# Substitutions in a minibinder against a bacterial endonuclease domain-containing protein

The target is a bacterial endonuclease domain-containing protein.

Target sequence: MNKKYIQVARKLRKELTPAEKLVWQHLRRKQLLGLKFRRQAPIGKYIVDFACFEKRLVIEIDGGQHAEDIKEKDEERDEFLRQQGFKVFRFWNVDVYKNIRGVLESVVDYLSLPSP

Starting binder sequence: MKKKLTEADKIRLLFFAYELIDLIEDMGGLAKKIKKSKGKERKKYRKFYELTYEEYKEAMEEREEFIIKVLNQ

Co-folded model of the target and the binder:
């Protein structure tokens, strides 16, 4: 069995973190502007936390790590996602816990911008 | 000429399976809440159940469309 397939299967079986669960409770059932969000969605070689394919939007919830290490790997991942046409939002676990409303408002504000 | 499922196709099918399981479990939990509630709360849970059922149907259709696409490409 291919190691990549096994790794994806393990990620899909993982329970969401508490921060991810909190965000999902507000995204599920088309609650955000009537848009369908999917959790643990595959895009290329990456599994993203949440995606809205209709609007080409990705939401990632990050735990604490060394900023330099996170920045390098996140940039490579973000560049790939942007090349596929996705807008990527990244929020820290702490921001989700402390200000879920602000997290969601940032996404809503982006989605509410006029199209040119 | 015959086409085989790629590793990416297999990953996509696995994603559909977990998505459908999650929706089924969500509907099951909502059914329990409907049974245990009354009035305004029951009406709320019925609404959530209907929305989740629509998502389940959409997910089933998307999975079927994907399977047809990859078998016919």
């Amino acid at each position: 069995m291919n190691k990549k397939y096994i790794q994806v299967a393990r990620k899909l079986r993982k329970e969401l973190t508490p921060a991810e669960k909190l965000v999902w409770q507000h995204l599920r059932r088309k609650q955000l502007l009537g848009l369908k969000f999917r959790r643990q969605a595959p895009i290329g070689k990456y599994i993203v936390d949440f995606a809205c394919f209709e609007k080409r939007l990705v939401i990632e919830i990050d735990g604490g790590q060394h900023a330099e290490d996170i920045k390098e790997k996140d940039e490579e991942r973000d560049e790939f996602l942007r090349q596929q046409g996705f807008k990527v939002f990244r929020f820290w676990n702490v921001d989700v816990y402390k200000n879920i409303r602000g997290v969601l408002e940032s996404v809503v504000d982006y989605l509410s911008l006029p199209s040119p | 000429m015959k086409k085989k499922l790629t590793e990416a196709d297999k990953i996509r099918l696995l994603f559909f399976a977990y998505e459908l399981i999650d929706l089924i479990e969500d509907m099951g939990g909502l059914a329990k809440k409907i049974k245990k509630s009354k009035g305004k709360e029951r009406k709320k849970y019925r609404k959530f159940y209907e929305l989740t059922y629509e998502e389940y149907k959409e997910a089933m259709e998307e999975r079927e469309e994907f399977i047809i696409k990859v078998l016919n490409q």

All structures and binding effects described here are computed predictions rather than measurements.

## Variant 1: F15Y + T52W

Binder F15, in helix 1, gains a hydroxyl, and T52, in helix 2, becomes a bulky tryptophan. Neither has assignable contacts, because the starting design has no reliable placement on the target.

For F15Y + T52W, the model expects binding to fall. The variant also lacks a reliable placement, so contacts cannot explain the loss.

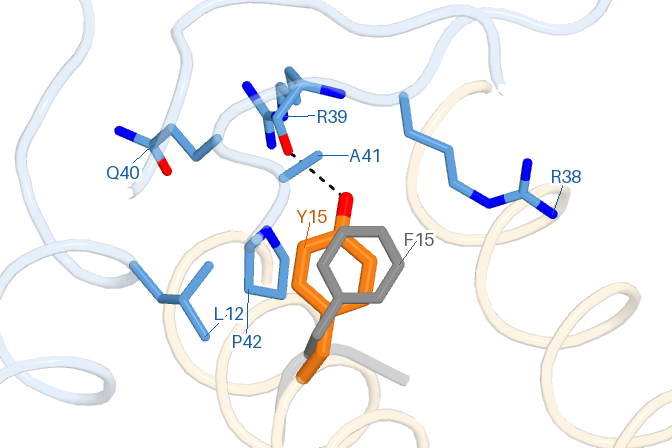
F15Y near target L12, R38, A41 and P42, with the old side chain in gray, the new one in orange and target residues in blue. Only one of the repeated predictions is pictured each time, with dashes for its possible hydrogen bonds; the discussion ignores those that don't recur across predictions.

## Variant 2: E58D + E62D

Two glutamates in binder helix 2, neither with defined partners, are shortened by one methylene each while keeping their charge.

The variant's predicted affinity probably stays level with that of the starting design. Its binding position remains uncertain, and the glutamates are retained.

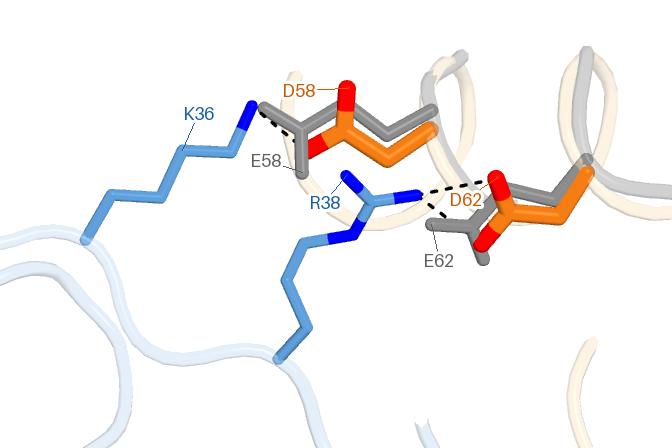
E58D + E62D near target K36 and R38, with the old binder laid onto the new pose.

## Variant 3: Y18I + E58W

Binder Y18 in helix 1 and E58 in helix 2, both without established contacts, give way to hydrophobic residues.

The variant's modelled engagement with the target likely fades. No dependable pose emerges to suggest why, and the starting sequence remains the best design so far.

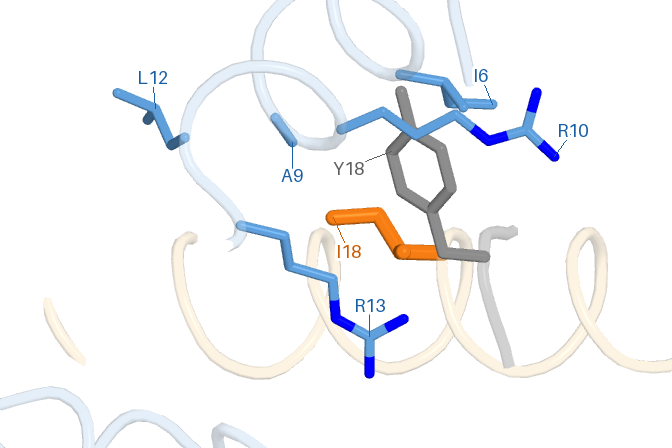
Y18I near target A9, R10, L12 and R13.

## Variant 4: Y18R + A59T

Binder Y18 now becomes a long, positively charged arginine, and A59 in helix 2 becomes a small, polar threonine. Neither original residue has a known partner.

This variant should, by prediction, bind the target more tightly than the starting design, and it becomes the best design so far. A defined pose appears. R18 hydrogen-bonds to the backbone of target L12, R39 and Q40, and also to the Q40 side chain, while T59 hydrogen-bonds to target R38. Arginine offers several donors to backbone carbonyls, which may outweigh the nearby positive charge of target R39. Either substitution, or both, could account for the gain.

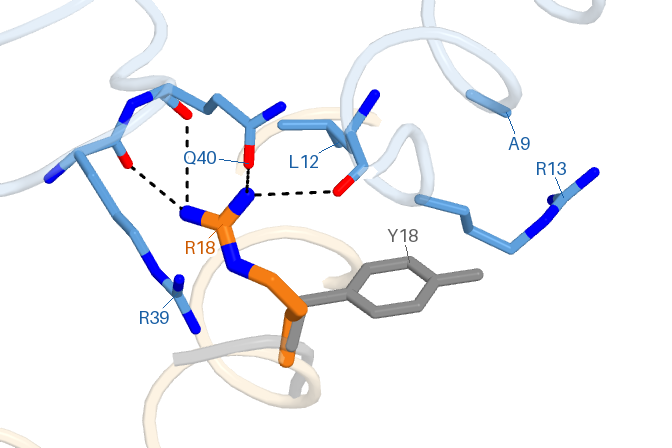
Y18R near target L12, R39 and Q40.

## Variant 5: F15T + R18S

Two large helix 1 residues become small and polar. Binder F15 packs against target L12, R38, A41 and P42, and R18 supplies the backbone hydrogen bonds just described.

Binding after F15T + R18S is predicted to be much weaker. The defined pose is lost, plausibly because threonine cannot cover the ring's surface and serine lacks arginine's reach, although their separate effects are unknown.

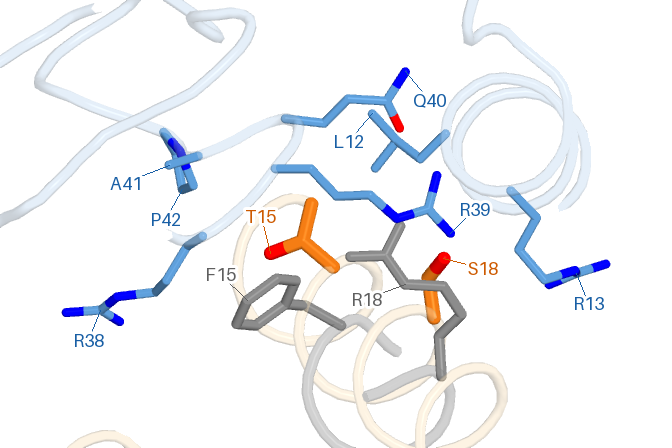
F15T + R18S near target L12, R38, R39, Q40 and P42.

## Variant 6: E55R + E58F

In helix 2, binder E55 lies against target K30 and K36 and forms a salt bridge with K36, while E58 pairs with target K30. One becomes basic, the other aromatic.

Applied to the best design so far, E55R + E58F strongly disfavors binding in the model. The binder no longer docks reliably. Removing two acids and adding a positive charge probably suits this lysine-bearing surface poorly.

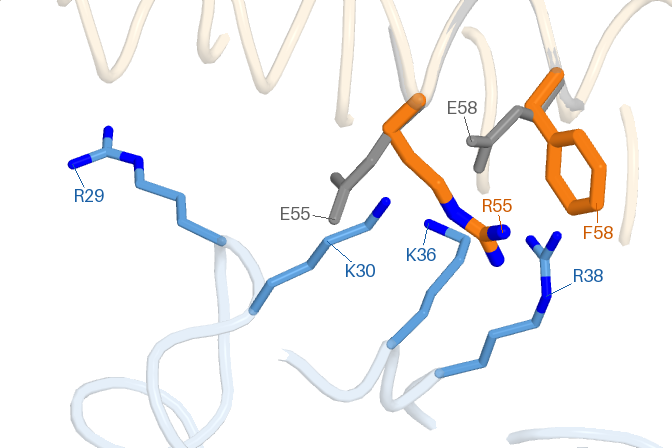
E55R + E58F near target K30, K36 and R38, with the variant laid onto the earlier design's pose.

## Variant 7: E55D

Binder E55, which touches target K30 and bridges to K36, keeps its charge on a shorter side chain.

For E55D, the model expects binding to rise, and the substitution is carried forward. D55 forms salt bridges with both target K36 and R38. Binder F48 gains packing on target Q31, and E58 on K36. The shorter acid may sit better between the basic groups, apparently enough to offset two costs: R18 loses its bond to the target Q40 side chain, and binder K33 approaches the like charge of target R29.

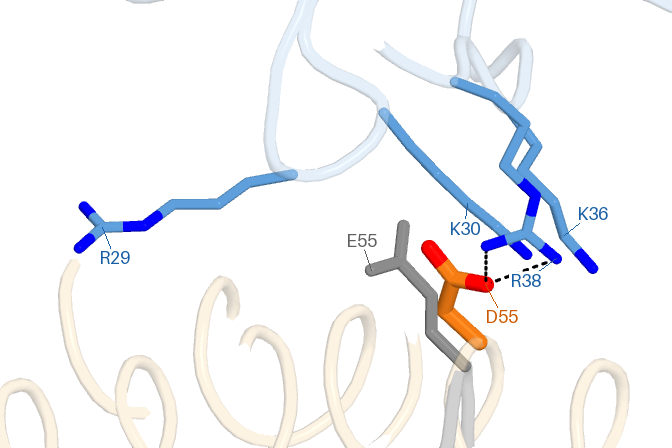
E55D near target K30, K36 and R38.

## Variant 8: E7Q + E19Y

Two acids in helix 1 are neutralized. Binder E7 rests against target M1 and Y5, and E19 forms a salt bridge with target R38.

The variant's computed affinity probably sinks far below that of the best design so far. Q7 touches only Y5, and Y19 packs on R38 without pairing with its charge. Binder R18 also loses its backbone bonds to target R39 and Q40. These polar losses may outweigh a new contact between binder L51 and target R29, but neither substitution can be singled out.

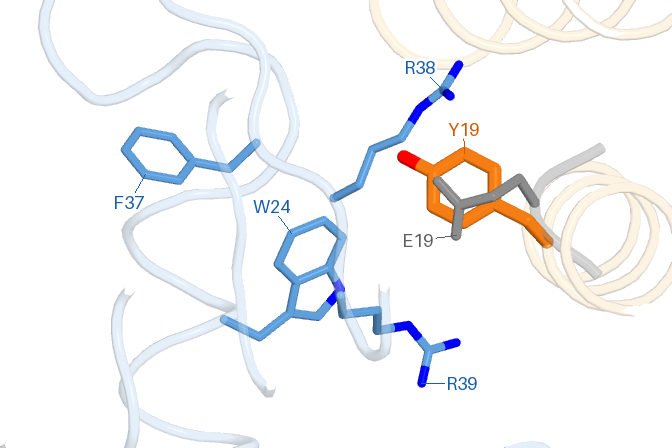
E19Y near target W24, F37, R38 and R39.

## Variant 9: E41S

Binder E41, in helix 2, makes no persistent contact with the target. Serine removes its charge and most of its length.

The variant's predicted engagement with the target likely remains steady. S41 makes no persistent contact either, suggesting that this position matters little to the interface. E41 stays.

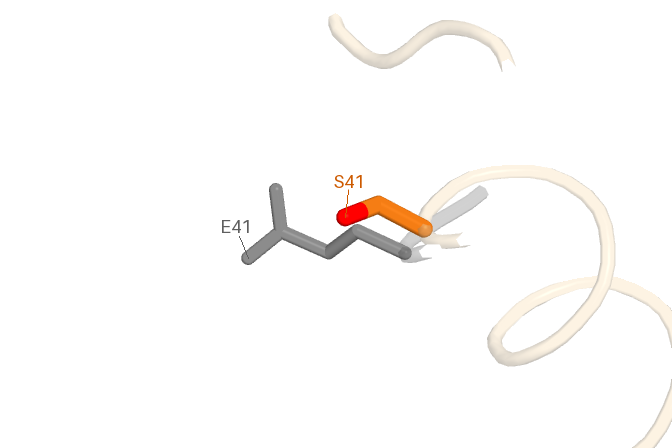
E41S, with no target residue close enough to be drawn.

## Variant 10: F48D + T52I

In helix 2, binder F48 packs against target R29 and Q31, while T52 only grazes R29. The ring becomes an acid, and the threonine a hydrophobic isoleucine.

This variant is expected to bind the target much less tightly than the best design so far. D48 does form a salt bridge with R29, and I52 packs on the same arginine. However, the Q31 contact disappears, and binder E58 loses its packing and salt bridge with target K36. A new charge pair seemingly cannot repay these losses, whichever substitution causes them.

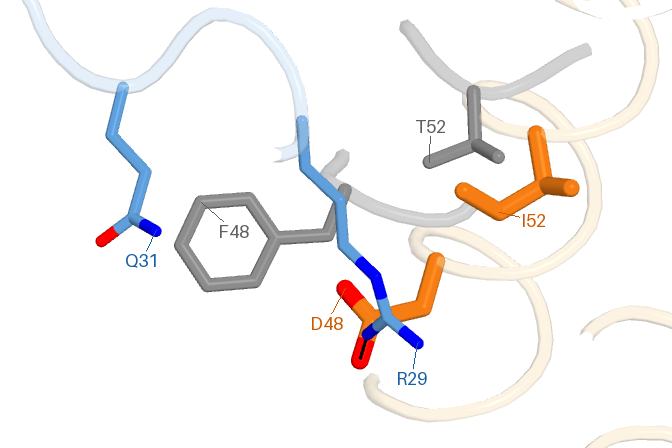
F48D + T52I near target R29 and Q31.

## Variant 11: E58D

Binder E58 forms salt bridges with target K30 and K36 and packs along K36. Aspartate shortens it.

Binding after E58D is predicted to be weaker, so E58 stays. D58 retains only the K30 bridge. Binder E62 also loses its bridge to target K36, and F48 its contact with target Q31. Glutamate's length probably lets it serve both lysines. The same substitution was part of the neutral variant 2, but that design had no defined interface to disturb.

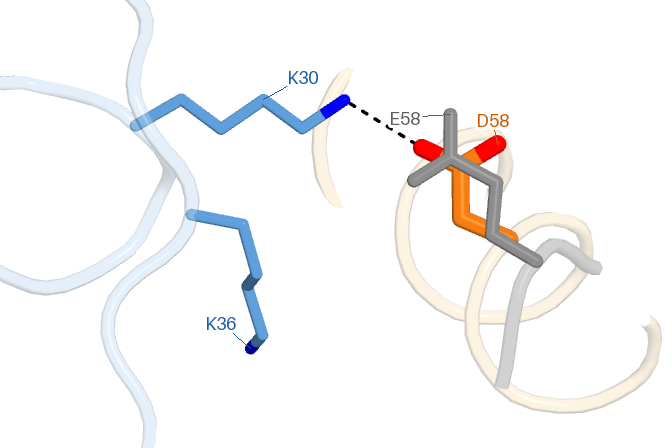
E58D near target K30 and K36.

## Variant 12: F15Y

Binder F15, nestled against target L12, R38, A41 and P42, gains a hydroxyl, this time as the only change.

Applied to the best design so far, F15Y is predicted to disfavor binding strongly. Y15 touches the same four residues, and R18 even regains its bond to target Q40, but binder I11 loses its packing on target P42 and E58 its packing on K36. These shifts hardly explain so large a drop. The hydroxyl may crowd a largely nonpolar site or be buried without a partner.

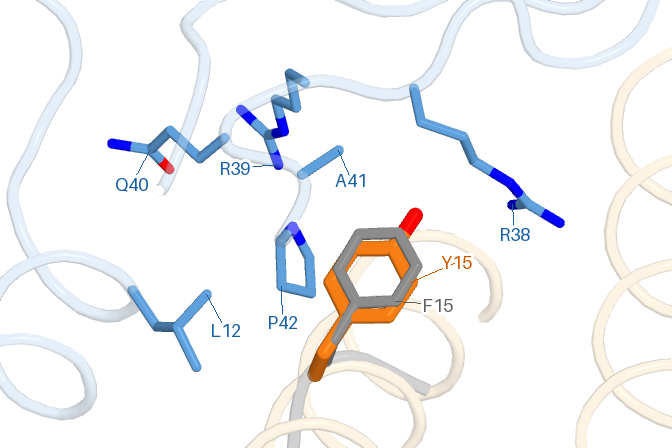
F15Y near target L12, R38, A41 and P42.

## Variant 13: L30Y + T59Y

Binder L30 in helix 1 packs on target R29, and T59 in helix 2 both touches and hydrogen-bonds to target R38. Each becomes a larger tyrosine.

For L30Y + T59Y, the model expects binding to fall sharply. No reliable pose remains. One or both rings may be too bulky for positions already in contact with the target.

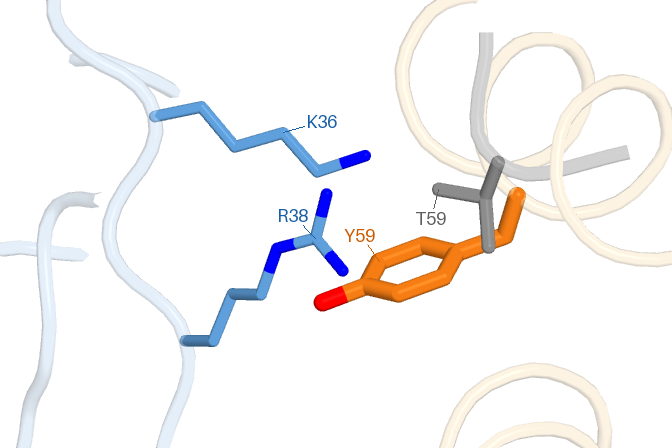
T59Y near target K36 and R38.

## Variant 14: R18N + L23D

Binder R18 hydrogen-bonds to the backbone of target L12, R39 and Q40 and packs against the last two. L23, also in helix 1, just brushes target R38. They become a shorter amide and an acid, respectively.

The variant's modelled affinity probably sinks far below that of the best design so far. N18 keeps only the L12 bond, and D23 finds no lasting partner. Binder F48 and E62 also lose their contacts with target Q31 and K36, respectively. Asparagine seems too short to span arginine's backbone sites, though L23D may share responsibility.

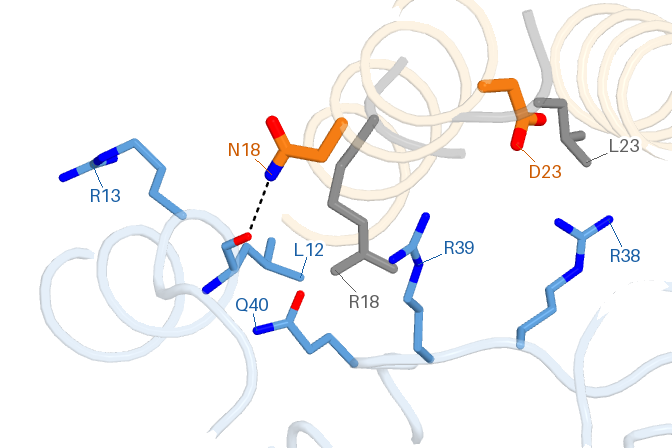
R18N + L23D near target L12, R38, R39 and Q40.

## Variant 15: F15I

The ring of binder F15, which lies against target L12, R38, A41 and P42, is exchanged for a smaller, branched hydrophobic group.

The variant's predicted engagement with the target likely fades greatly, and its pose becomes uncertain. Hydrophobicity alone appears insufficient. Together with the tyrosine and threonine variants, this suggests a site that needs a flat, nonpolar ring of phenylalanine's size.

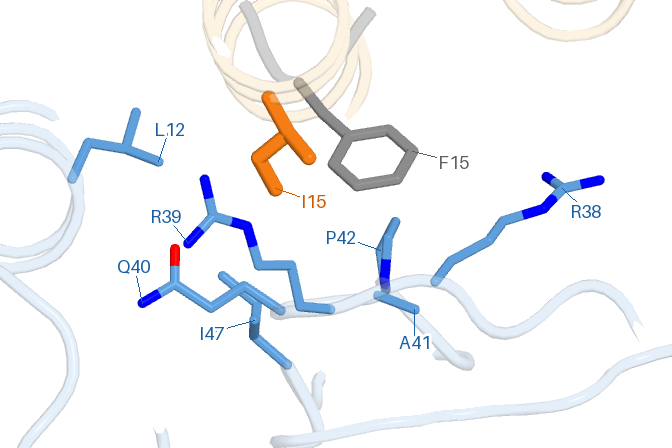
F15I near target L12, R38, A41, P42 and I47.

## Variant 16: F16Y + L23Y

Two helix 1 residues become tyrosine. Binder F16 has no lasting target contact, and L23 only skims target R38.

This variant should, according to the model, bind more tightly than the best design so far, and both substitutions are kept. Y16 still has no steady partner, and Y23 lightly touches target K36. The larger changes lie in helix 2. Binder D55 trades its K36 salt bridge for one with target K30 and gains a backbone hydrogen bond with K36. T59 also hydrogen-bonds to K36, while E58 stops packing on it, and binder K33 moves away from target R29. The benefit may therefore be indirect, and cannot be assigned to either tyrosine.

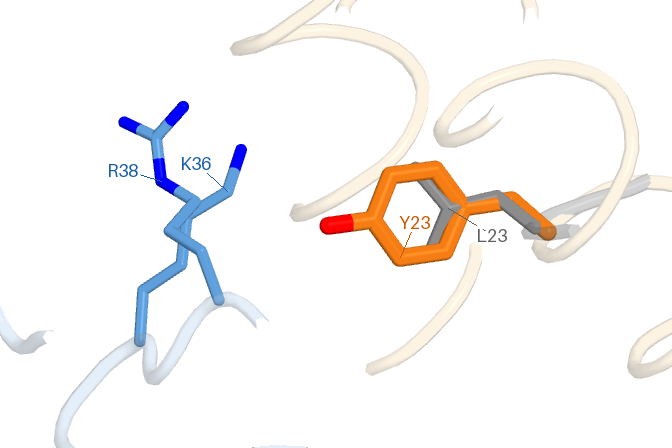
L23Y near target K36 and R38.

## Variant 17: E25D

Binder E25, in helix 1, has no steady contact with the target and is shortened to aspartate.

Binding after E25D is predicted to be about the same, so E25 is retained. D25 likewise lacks a partner. Binder L14 gains contacts with target Y5 and A9, and R18 a hydrogen bond to target Q40, without an evident net benefit.

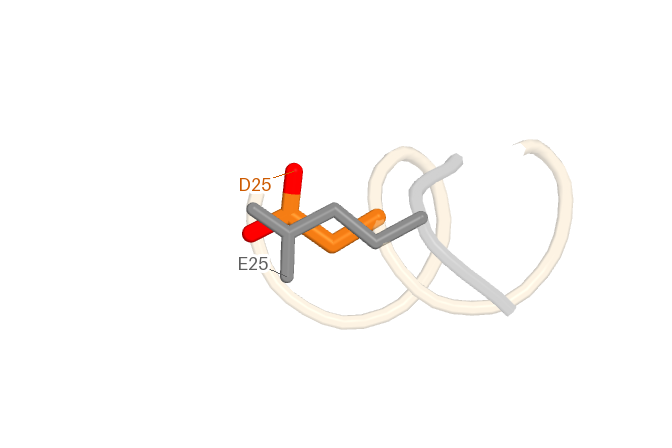
E25D, with no target residue close enough to be drawn.

## The final design

The best design overall is variant 16, which carries F16Y + Y18R + L23Y + E55D + A59T. It has a confidently modelled interface and is predicted to bind far better than the starting design.

Final binder sequence: MKKKLTEADKIRLLFYARELIDYIEDMGGLAKKIKKSKGKERKKYRKFYELTYEDYKETMEEREEFIIKVLNQ

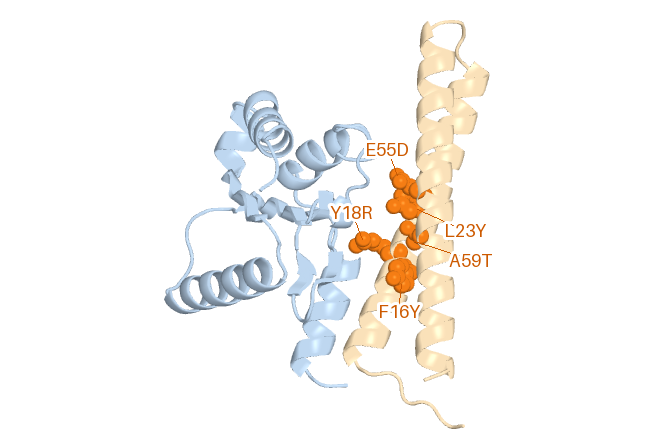
The final complex, with the target in pale blue, the binder in pale orange and side chains that differ from the start as orange spheres.

## What the target wants from a binder

On helix 1, the predictions favor phenylalanine at binder position 15, against target L12, R38, A41 and P42. Beside it, I11 covers target Y5, V8 and P42, and E7 touches Y5. Position 18 appears to need a long hydrogen-bond donor, with arginine reaching the backbone of target L12 and R39.

The target's basic residues favor well-placed acids. Binder E19 and E62 pair with target R38, D22 with R39, and D26 with R28 and R29. Length matters on helix 2, where the model prefers aspartate at 55 and glutamate at 58, both facing target K30 and K36. A small, polar T59 adds a hydrogen bond to K36. Nonpolar binder L30, F48 and L51 pack around target R29, with F48 extending to Q31 and L51 to K30.

The predictions argue against replacing F15 or shortening E58. Paired substitutions also caution, less conclusively, against shortening R18, removing the acids at 19, 55 or 58, exchanging F48 for an acid, and placing bulky rings at 30 and 59.